# Mutating an antibody Fv against a UPF0033 domain-containing protein

The site on this UPF0033 domain-containing protein from Thiotrichales poses a mixed chemical problem. Nonpolar side chains on its loops and helices lie among acidic and basic groups, so a binder must cover the former without stranding the latter away from water or a partner. No experiments are involved: all structures and binding outcomes are computational predictions.

Target sequence: MKELNLERLLCPMPVIKTQNMLKTMSSGELLKVICTDPGTMYDIPAWCKVNDYKLVESKEIDTKFEFTIGVK

Starting Fv: VH: EVQLVESGGGLVQPGRSLKLSCLASGSTSGIQEMKWIRQAPGKGLEWVASIYTDEDETYYADTVKGRFTISRDNARNTLYLQMTSLRSEDTALYYCAAELESPKPGKLEFWGPGTVVTVSS VL: EIVLTQSPTTMAASPGEKVTLNCLASSSVLYITWYQQKSGASPKLWIYGVRILLSGVPNRFSGSGSGTSYSLAISSMEAEDVATYYCLHITLSLIETFGAGTKLELK

Co-folded model of the target and the binder:
């Protein structure tokens, strides 16, 4: 599972970097995304829904937000 | 905390050029974006251009694209706006703004007091 | 190419009244940012990510909306809330567009 560290990046940059990584990935692959901007708890799920990516999991661990996103 | 001070504004004739500067001081190491926003007298806000510290990527409003260039000098903590082919519509108070992550999670944004550009024949 | 239409253009409210300021996008957007500008002062980032209040913003302020329709609300108007409020959209191509603003006055 690929991992993308977007800690300390401010919205909308986490969504943009997530989009760019997912576009390079194949159907069935999973991407783990790590963020710290609280805006990402709304932006990333909303972006996944609009662009038909599967949000497998989202969780807050300590002061970080983790998202597991499936291609397709 | 970040402090921003713009300079270089003035009265210029249409078609001429002007270069604005914005000096950043204080805790500047966390700045992720700097930008120029302008406000014509009695009017609303208009975004002009942005530069992102990641690879110094630049973005421009359609109204200024091809005429204005945003740039920065990290060694001097200074943001620039090179303006060419100035028009009366460019008359405004030009603000510099910087965006950072706070030690408390979330976004912080600091603004300067602005510098006045008047384009008139 | 997104146009933000703010309404009303001007609004007056008495102390204690609920205030709602609207921002309508010409097509669906992911999120909206709000700025407050007092007369003679630089703008302040007020709300970002549709609903996240900046530090120091009173809890009487809230942001909401989705799709094309967004709003900033003040649960109970206070004199210090007199200002012009601008909504802003930033595209995923990092192009920024402001609405024309709503001027909020004390009645």

Residues are numbered sequentially along each chain, not by an antibody scheme. Each variant is made from, and compared with, the parent, meaning the best design up to that point.

## Heavy-chain Y52F/light-chain I90P

Relative to the parent, heavy-chain Y52F/light-chain I90P is predicted to weaken the association. Heavy-chain Tyr52 (CDR-H2) and light-chain Ile90 (CDR-L3) only graze target Met13 and Pro12, respectively, and the variant cannot be placed reliably. Such marginal contacts do not explain the loss, although proline might distort CDR-L3. The starting design remains the parent.

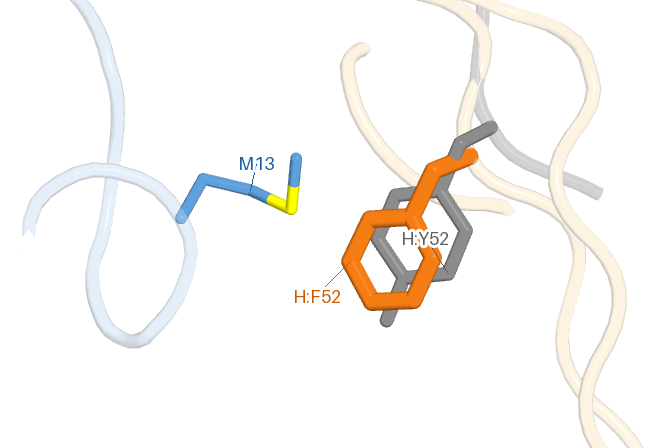
Heavy-chain Y52F near target Met13, with the old side chain gray, the new one orange and the target blue. Here and below, any dashes link polar atoms that lie close in one sampled model; a bond that most other predictions lack is treated as absent in the text.

## Light-chain Y48R/I52P

With light-chain Y48R/I52P, affinity is expected to decrease. In the parent, framework Tyr48 lies against target Asp37 and hydrogen-bonds to it, while Ile52 of CDR-L2 meets target Pro38. Arginine could in principle pair with the aspartate, but no dependable structure supports this, and proline may alter the loop backbone. Neither mutation is kept.

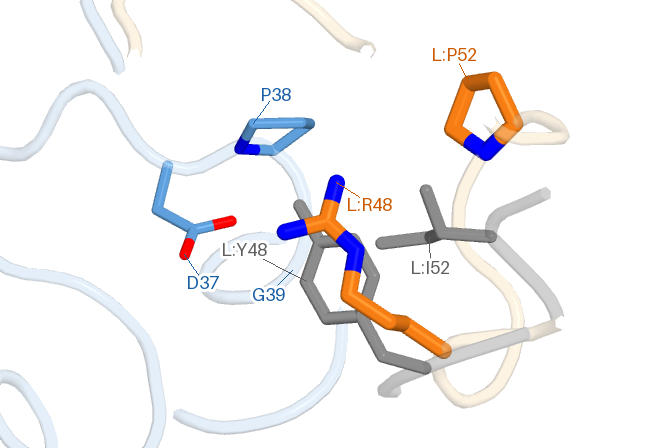
Light-chain Y48R/I52P overlaid on the parent's pose, with target Asp37, Pro38 and Gly39.

## Heavy-chain G106T/light-chain L94W

The heavy-chain G106T/light-chain L94W variant is predicted to bind more weakly than the parent. Gly106 in CDR-H3 brushes target Leu10 and Pro38, and Leu94 in CDR-L3 sits against target Pro12, Met13 and Ile16. Both mutations add bulk, so crowding is plausible, though the new contacts are uncertain. The parent is retained.

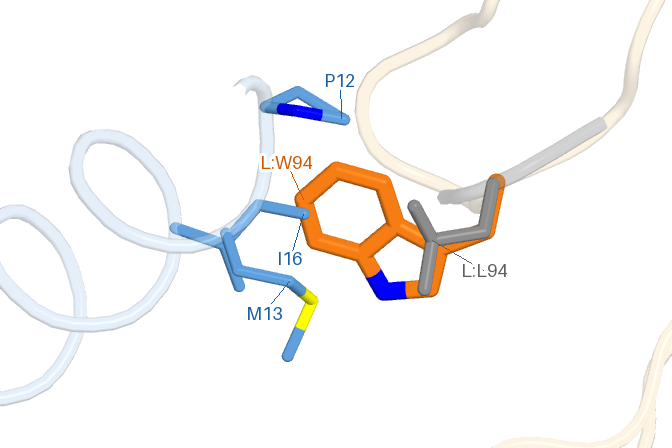
Light-chain L94W superposed on the parent's pose, with target Pro12, Met13 and Ile16.

## Heavy-chain E101N/light-chain Y31L

Following heavy-chain E101N/light-chain Y31L, the complex shows impaired predicted binding. Glu101 in CDR-H3 rests on target Arg8 and Leu10 and hydrogen-bonds to Thr36; Tyr31 in CDR-L1 covers target Pro12 and Asp43. Both replacements are shorter, but without a trustworthy model the loss cannot be traced to a particular contact. The pair is dropped.

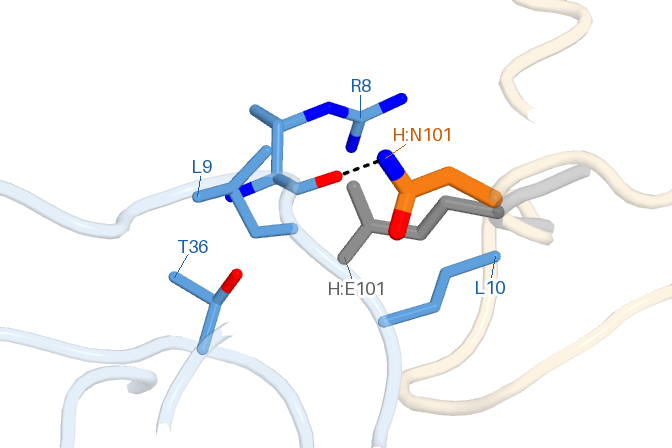
Heavy-chain E101N beside target Arg8, Leu9, Leu10 and Thr36.

## Heavy-chain Q32W/E101Q

Set against the parent, heavy-chain Q32W/E101Q is far inferior in computed binding. Gln32 in CDR-H1 hydrogen-bonds to the backbone of target Arg8 and Leu10 and also leans on Leu10. Tryptophan lacks the paired donor and acceptor of an amide, while E101Q removes a charge near target Arg8. Either could contribute, and the variant's binding mode is unresolved. It is discarded.

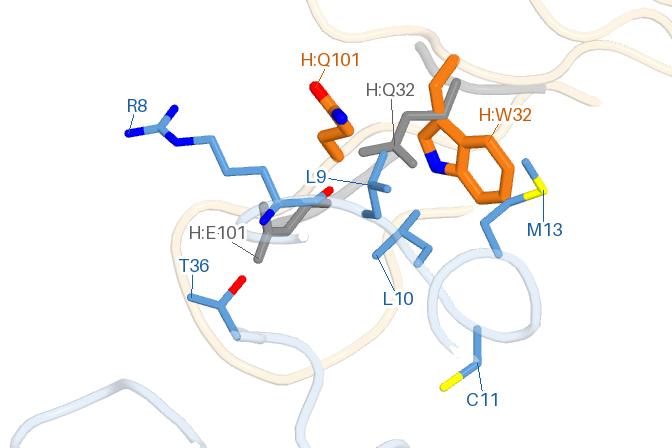
Heavy-chain Q32W/E101Q overlaid on the parent's pose, with target Arg8 to Cys11, Met13 and Thr36.

## Heavy-chain Q32D/light-chain R51M

Compared with the parent, heavy-chain Q32D/light-chain R51M weakens the modelled association, and no reliable geometry emerges. Aspartate is shorter than heavy-chain Gln32 and its side chain donates no hydrogen bond, so it probably suits the target backbone less well. In CDR-L2, methionine replaces the arginine lying against the ring of target Tyr42. The parent stands.

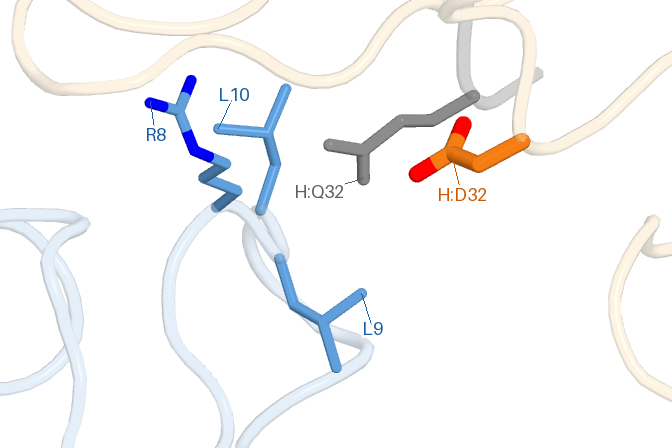
Heavy-chain Q32D beside target Arg8, Leu9 and Leu10.

## Light-chain Y48F/R51V

With light-chain Y48F/R51V, affinity is expected to fall sharply. Phenylalanine keeps the ring of light-chain Tyr48 but lacks the hydroxyl suited to bonding with target Asp37. Valine may be too short to take over from light-chain Arg51 against target Tyr42. The complex is too uncertain to confirm either explanation, and neither mutation advances.

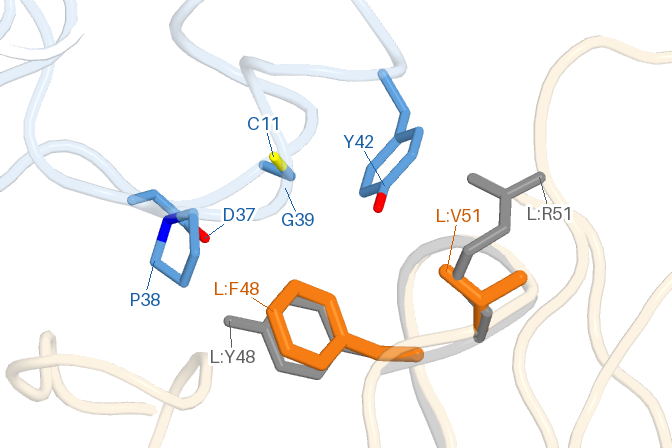
Light-chain Y48F/R51V superposed on the parent's pose, with target Cys11, Asp37, Pro38, Gly39 and Tyr42.

## Light-chain L30N/Y31V

The light-chain L30N/Y31V variant is predicted to show weaker binding than the parent. In CDR-L1, Leu30 contacts Ala46 and Trp47 of a target helix, and Tyr31 contacts target Pro12 and Asp43. Its new pose is undetermined, but polar asparagine and short valine probably cover this surface less well. The variant is set aside.

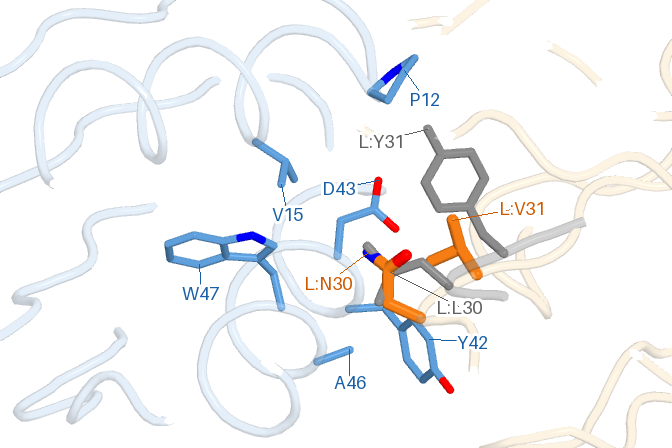
Light-chain L30N/Y31V with target Pro12, Val15, Tyr42, Asp43, Ala46 and Trp47.

## Heavy-chain E101P/light-chain Y31F

Following heavy-chain E101P/light-chain Y31F, the complex shows improved predicted binding. Heavy-chain Pro101 keeps the contact with target Leu10 but gives up those with Arg8 and Thr36. Light-chain Phe31 retains target Pro12 and Asp43 and adds Val15. A less polar ring may suit this patch, and proline may stiffen CDR-H3, but their contributions cannot be separated. This variant becomes the parent.

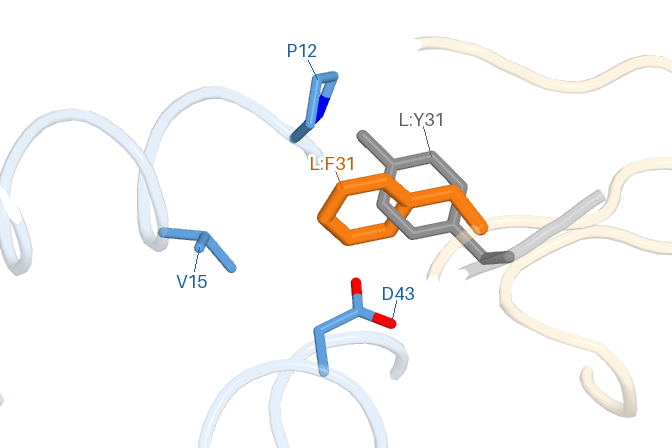
Light-chain Y31F with target Pro12, Val15 and Asp43.

## Heavy-chain Q32L/G106L

Against the new parent, heavy-chain Q32L/G106L is markedly inferior in computed binding. Leucine resembles heavy-chain Gln32 in size but cannot reproduce its hydrogen bonds to the target backbone. Heavy-chain Gly106 skims target Leu10, Asp37 and Pro38, where a leucine may lack room. Both readings are tentative because no credible pose is obtained. The parent is unchanged.

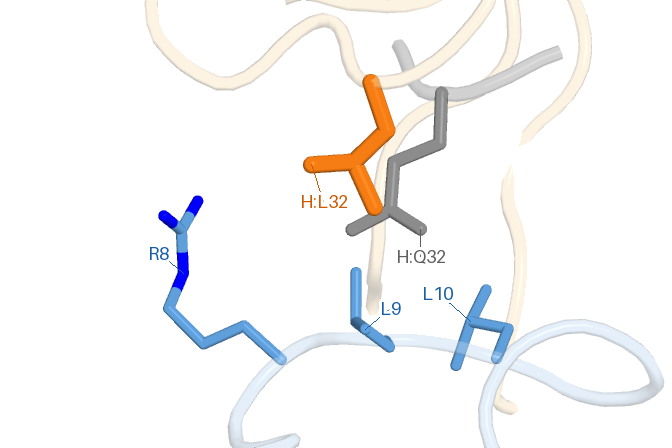
Heavy-chain Q32L beside target Arg8, Leu9 and Leu10.

## Light-chain F31V/Y48D

Relative to the parent, light-chain F31V/Y48D greatly weakens the predicted association. Valine probably cannot span target Pro12, Val15 and Asp43 as light-chain Phe31 does. Y48D replaces the hydrogen-bond partner of target Asp37 with another acid, inviting repulsion, although the resulting arrangement is not reliably defined. Both mutations are dropped.

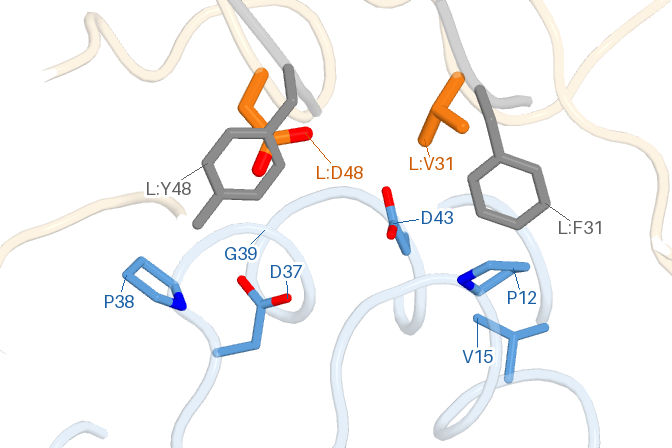
Light-chain F31V/Y48D with target Pro12, Val15, Asp37, Pro38, Gly39 and Asp43.

## Heavy-chain Q32D/light-chain L30K

With heavy-chain Q32D/light-chain L30K, affinity is expected to drop steeply, and the Fv has no well-defined placement. Q32D again removes the amide that bonds to the backbone of target Arg8 and Leu10. L30K introduces a charge where leucine meets target Ala46 and Trp47, probably a costly place to shed water. The variant is not retained.

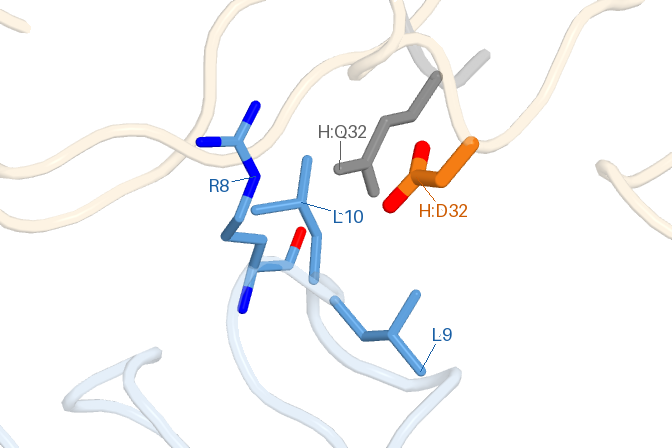
Heavy-chain Q32D with target Arg8, Leu9 and Leu10.

## Heavy-chain P105G

The heavy-chain P105G variant is predicted to bind far more strongly than the parent. Pro105 in CDR-H3 rests on target Pro38, whereas Gly105 has only glancing contacts with target Arg8, Leu10 and Thr36 to Pro38. The gains appear elsewhere in the loop: heavy-chain Pro101 now lies against target Arg8, and the backbones of heavy-chain Ser102 and Pro103 hydrogen-bond to that arginine. Glycine's conformational freedom presumably lets the loop settle around it. This single mutation is carried forward.

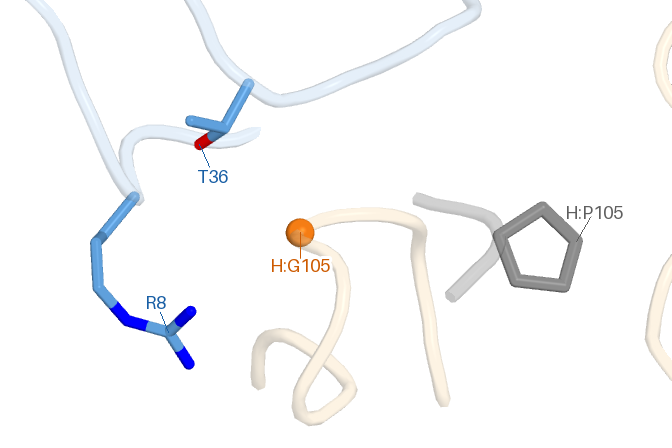
Heavy-chain P105G with target Arg8 and Thr36, the previous binder overlaid on the new pose.

## Light-chain L30I/I52V

Following light-chain L30I/I52V, the complex shows improved modelled binding. Light-chain Ile30 keeps target Ala46 and Trp47 and also reaches target Val50, while light-chain Val52 still meets target Pro38. Light-chain Tyr48 gains target Gly39 and light-chain Leu92 gains target Trp47, but light-chain Leu94 loses target Pro12. These conservative changes may together refine the nonpolar fit, and both enter the parent.

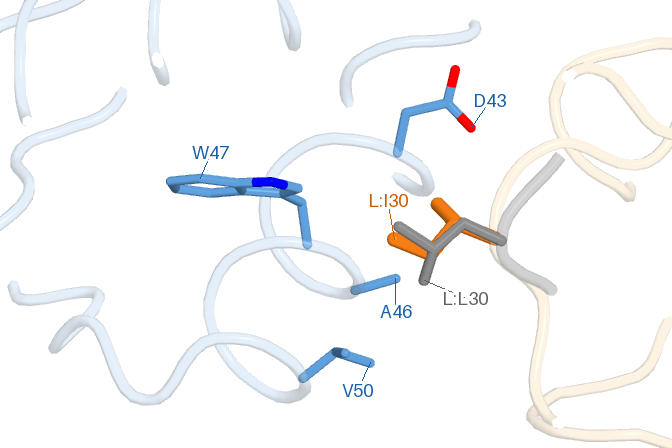
Light-chain L30I with target Asp43, Ala46, Trp47 and Val50.

## Heavy-chain P101Y/light-chain Y48E

Set against the parent, heavy-chain P101Y/light-chain Y48E is far inferior in predicted binding. Heavy-chain Tyr101 keeps target Arg8 and Leu10 and adds a hydrogen bond to Thr36. Light-chain Glu48, however, trades the tyrosine's contacts with target Cys11, Asp37 and Gly39 for a like charge near Asp37. The salt bridge from heavy-chain Asp54 to target Lys17 also disappears, as does the bond from heavy-chain Ser102 to target Arg8. Repulsion and these losses plausibly outweigh some added CDR-L3 packing. The pair is discarded.

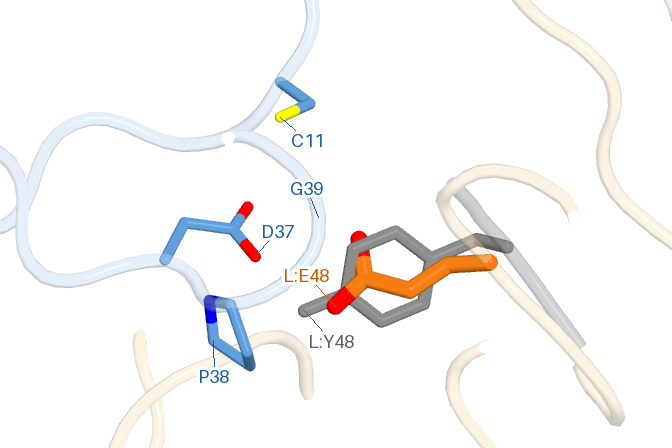
Light-chain Y48E with target Cys11, Asp37, Pro38 and Gly39.

## Heavy-chain G105K

Relative to the parent, heavy-chain G105K weakens the computed association. Lysine forms a salt bridge with target Glu60, unlike glycine, but target Arg8 loses its packing with heavy-chain Pro101 and its bonds to the backbones of heavy-chain Ser102 and Pro103. The new ion pair apparently does not repay that loss, so glycine stays.

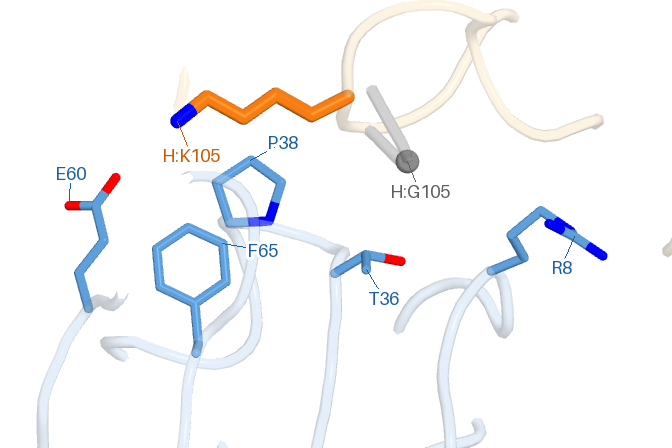
Heavy-chain G105K with target Arg8, Thr36, Pro38, Glu60 and Phe65.

## Heavy-chain P103A/light-chain F31L

With heavy-chain P103A/light-chain F31L, affinity is expected to stay about the same. Ala103 in CDR-H3 preserves the hydrogen bond to target Arg8, which comes from the backbone. Light-chain Leu31 keeps target Pro12 and Asp43 but loses Val15. In CDR-L3, Leu94 takes over target Pro12 from Ile90, and Leu92 leaves target Trp47. The altered packing appears tolerated but offers no advantage, and the parent is kept.

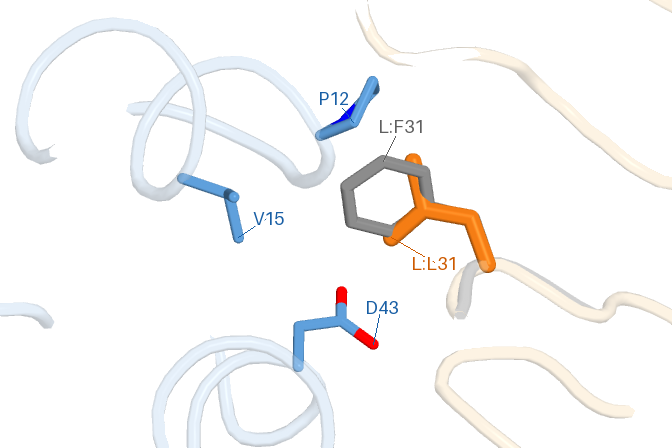
Light-chain F31L with target Pro12, Val15 and Asp43.

## Heavy-chain G105R

The heavy-chain G105R variant is predicted to bind more weakly than the parent. Arginine replaces glycine's glancing contacts with a salt bridge to target Glu60 and packing against Phe65. However, heavy-chain Ser102 and Pro103 lose their backbone bonds to target Arg8, and heavy-chain Gln32 loses target Leu9. As with lysine, the loop's hold on Arg8 seems worth more than the added side-chain contacts. The mutation is not adopted.

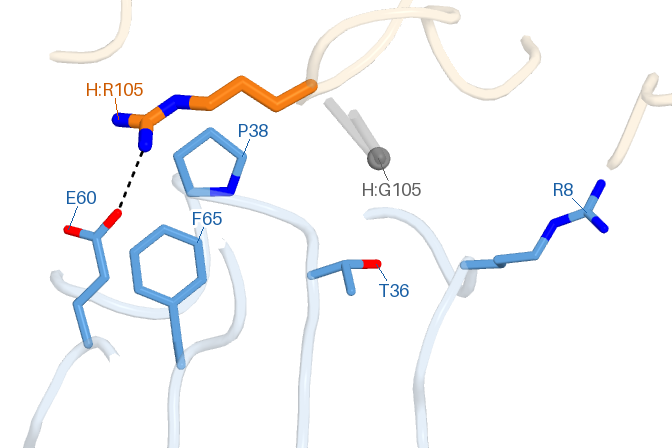
Heavy-chain G105R with target Arg8, Thr36, Pro38, Glu60 and Phe65.

## Heavy-chain E101P/P105G with light-chain L30I/Y31F/I52V

The best design overall combines these mutations, and its predicted binding is far stronger than that of the starting Fv. Its interface is modelled with confidence.

Final Fv: VH: EVQLVESGGGLVQPGRSLKLSCLASGSTSGIQEMKWIRQAPGKGLEWVASIYTDEDETYYADTVKGRFTISRDNARNTLYLQMTSLRSEDTALYYCAAELPSPKGGKLEFWGPGTVVTVSS VL: EIVLTQSPTTMAASPGEKVTLNCLASSSVIFITWYQQKSGASPKLWIYGVRVLLSGVPNRFSGSGSGTSYSLAISSMEAEDVATYYCLHITLSLIETFGAGTKLELK

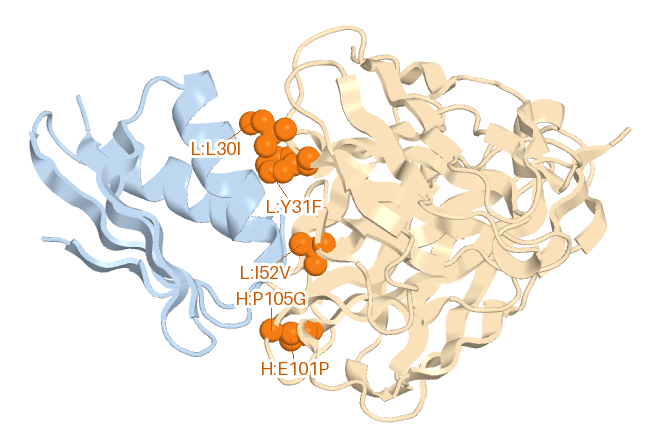
The final complex, with the target pale blue, the binder pale orange and side chains that differ from the start as orange spheres.

The predictions favor a CDR-H3 that presents its backbone to target Arg8. Glycine at heavy-chain position 105 is the only preference isolated by single mutations: proline, lysine and arginine there all lack these bonds. Alongside it, heavy-chain Pro101 and Lys107 cover target Leu10, and Lys107 bonds to the backbone of target Cys11.

They also favor keeping the amide of heavy-chain Gln32 at the backbone of target Arg8 and Leu10, and light-chain Tyr48 at target Asp37. Every variant replacing either fares worse, though always with a second mutation. The same holds for light-chain Arg51 at target Tyr42. Heavy-chain Asp54 pairs with target Lys17 but is untested.

On the nonpolar surface, the favored light-chain residues are hydrophobic: isoleucine at position 30 against target Ala46, Trp47 and Val50, phenylalanine or possibly leucine at 31 over target Pro12, valine at 52 on target Pro38, and leucine at 94 against target Met13 and Ile16.

With the caution due to paired mutations, the predictions argue against acids near target Asp37, polar residues at light-chain position 30, valine at light-chain position 31, and added bulk at heavy-chain position 106. They also disfavor a new salt bridge gained at the expense of the loop's backbone bonds to target Arg8.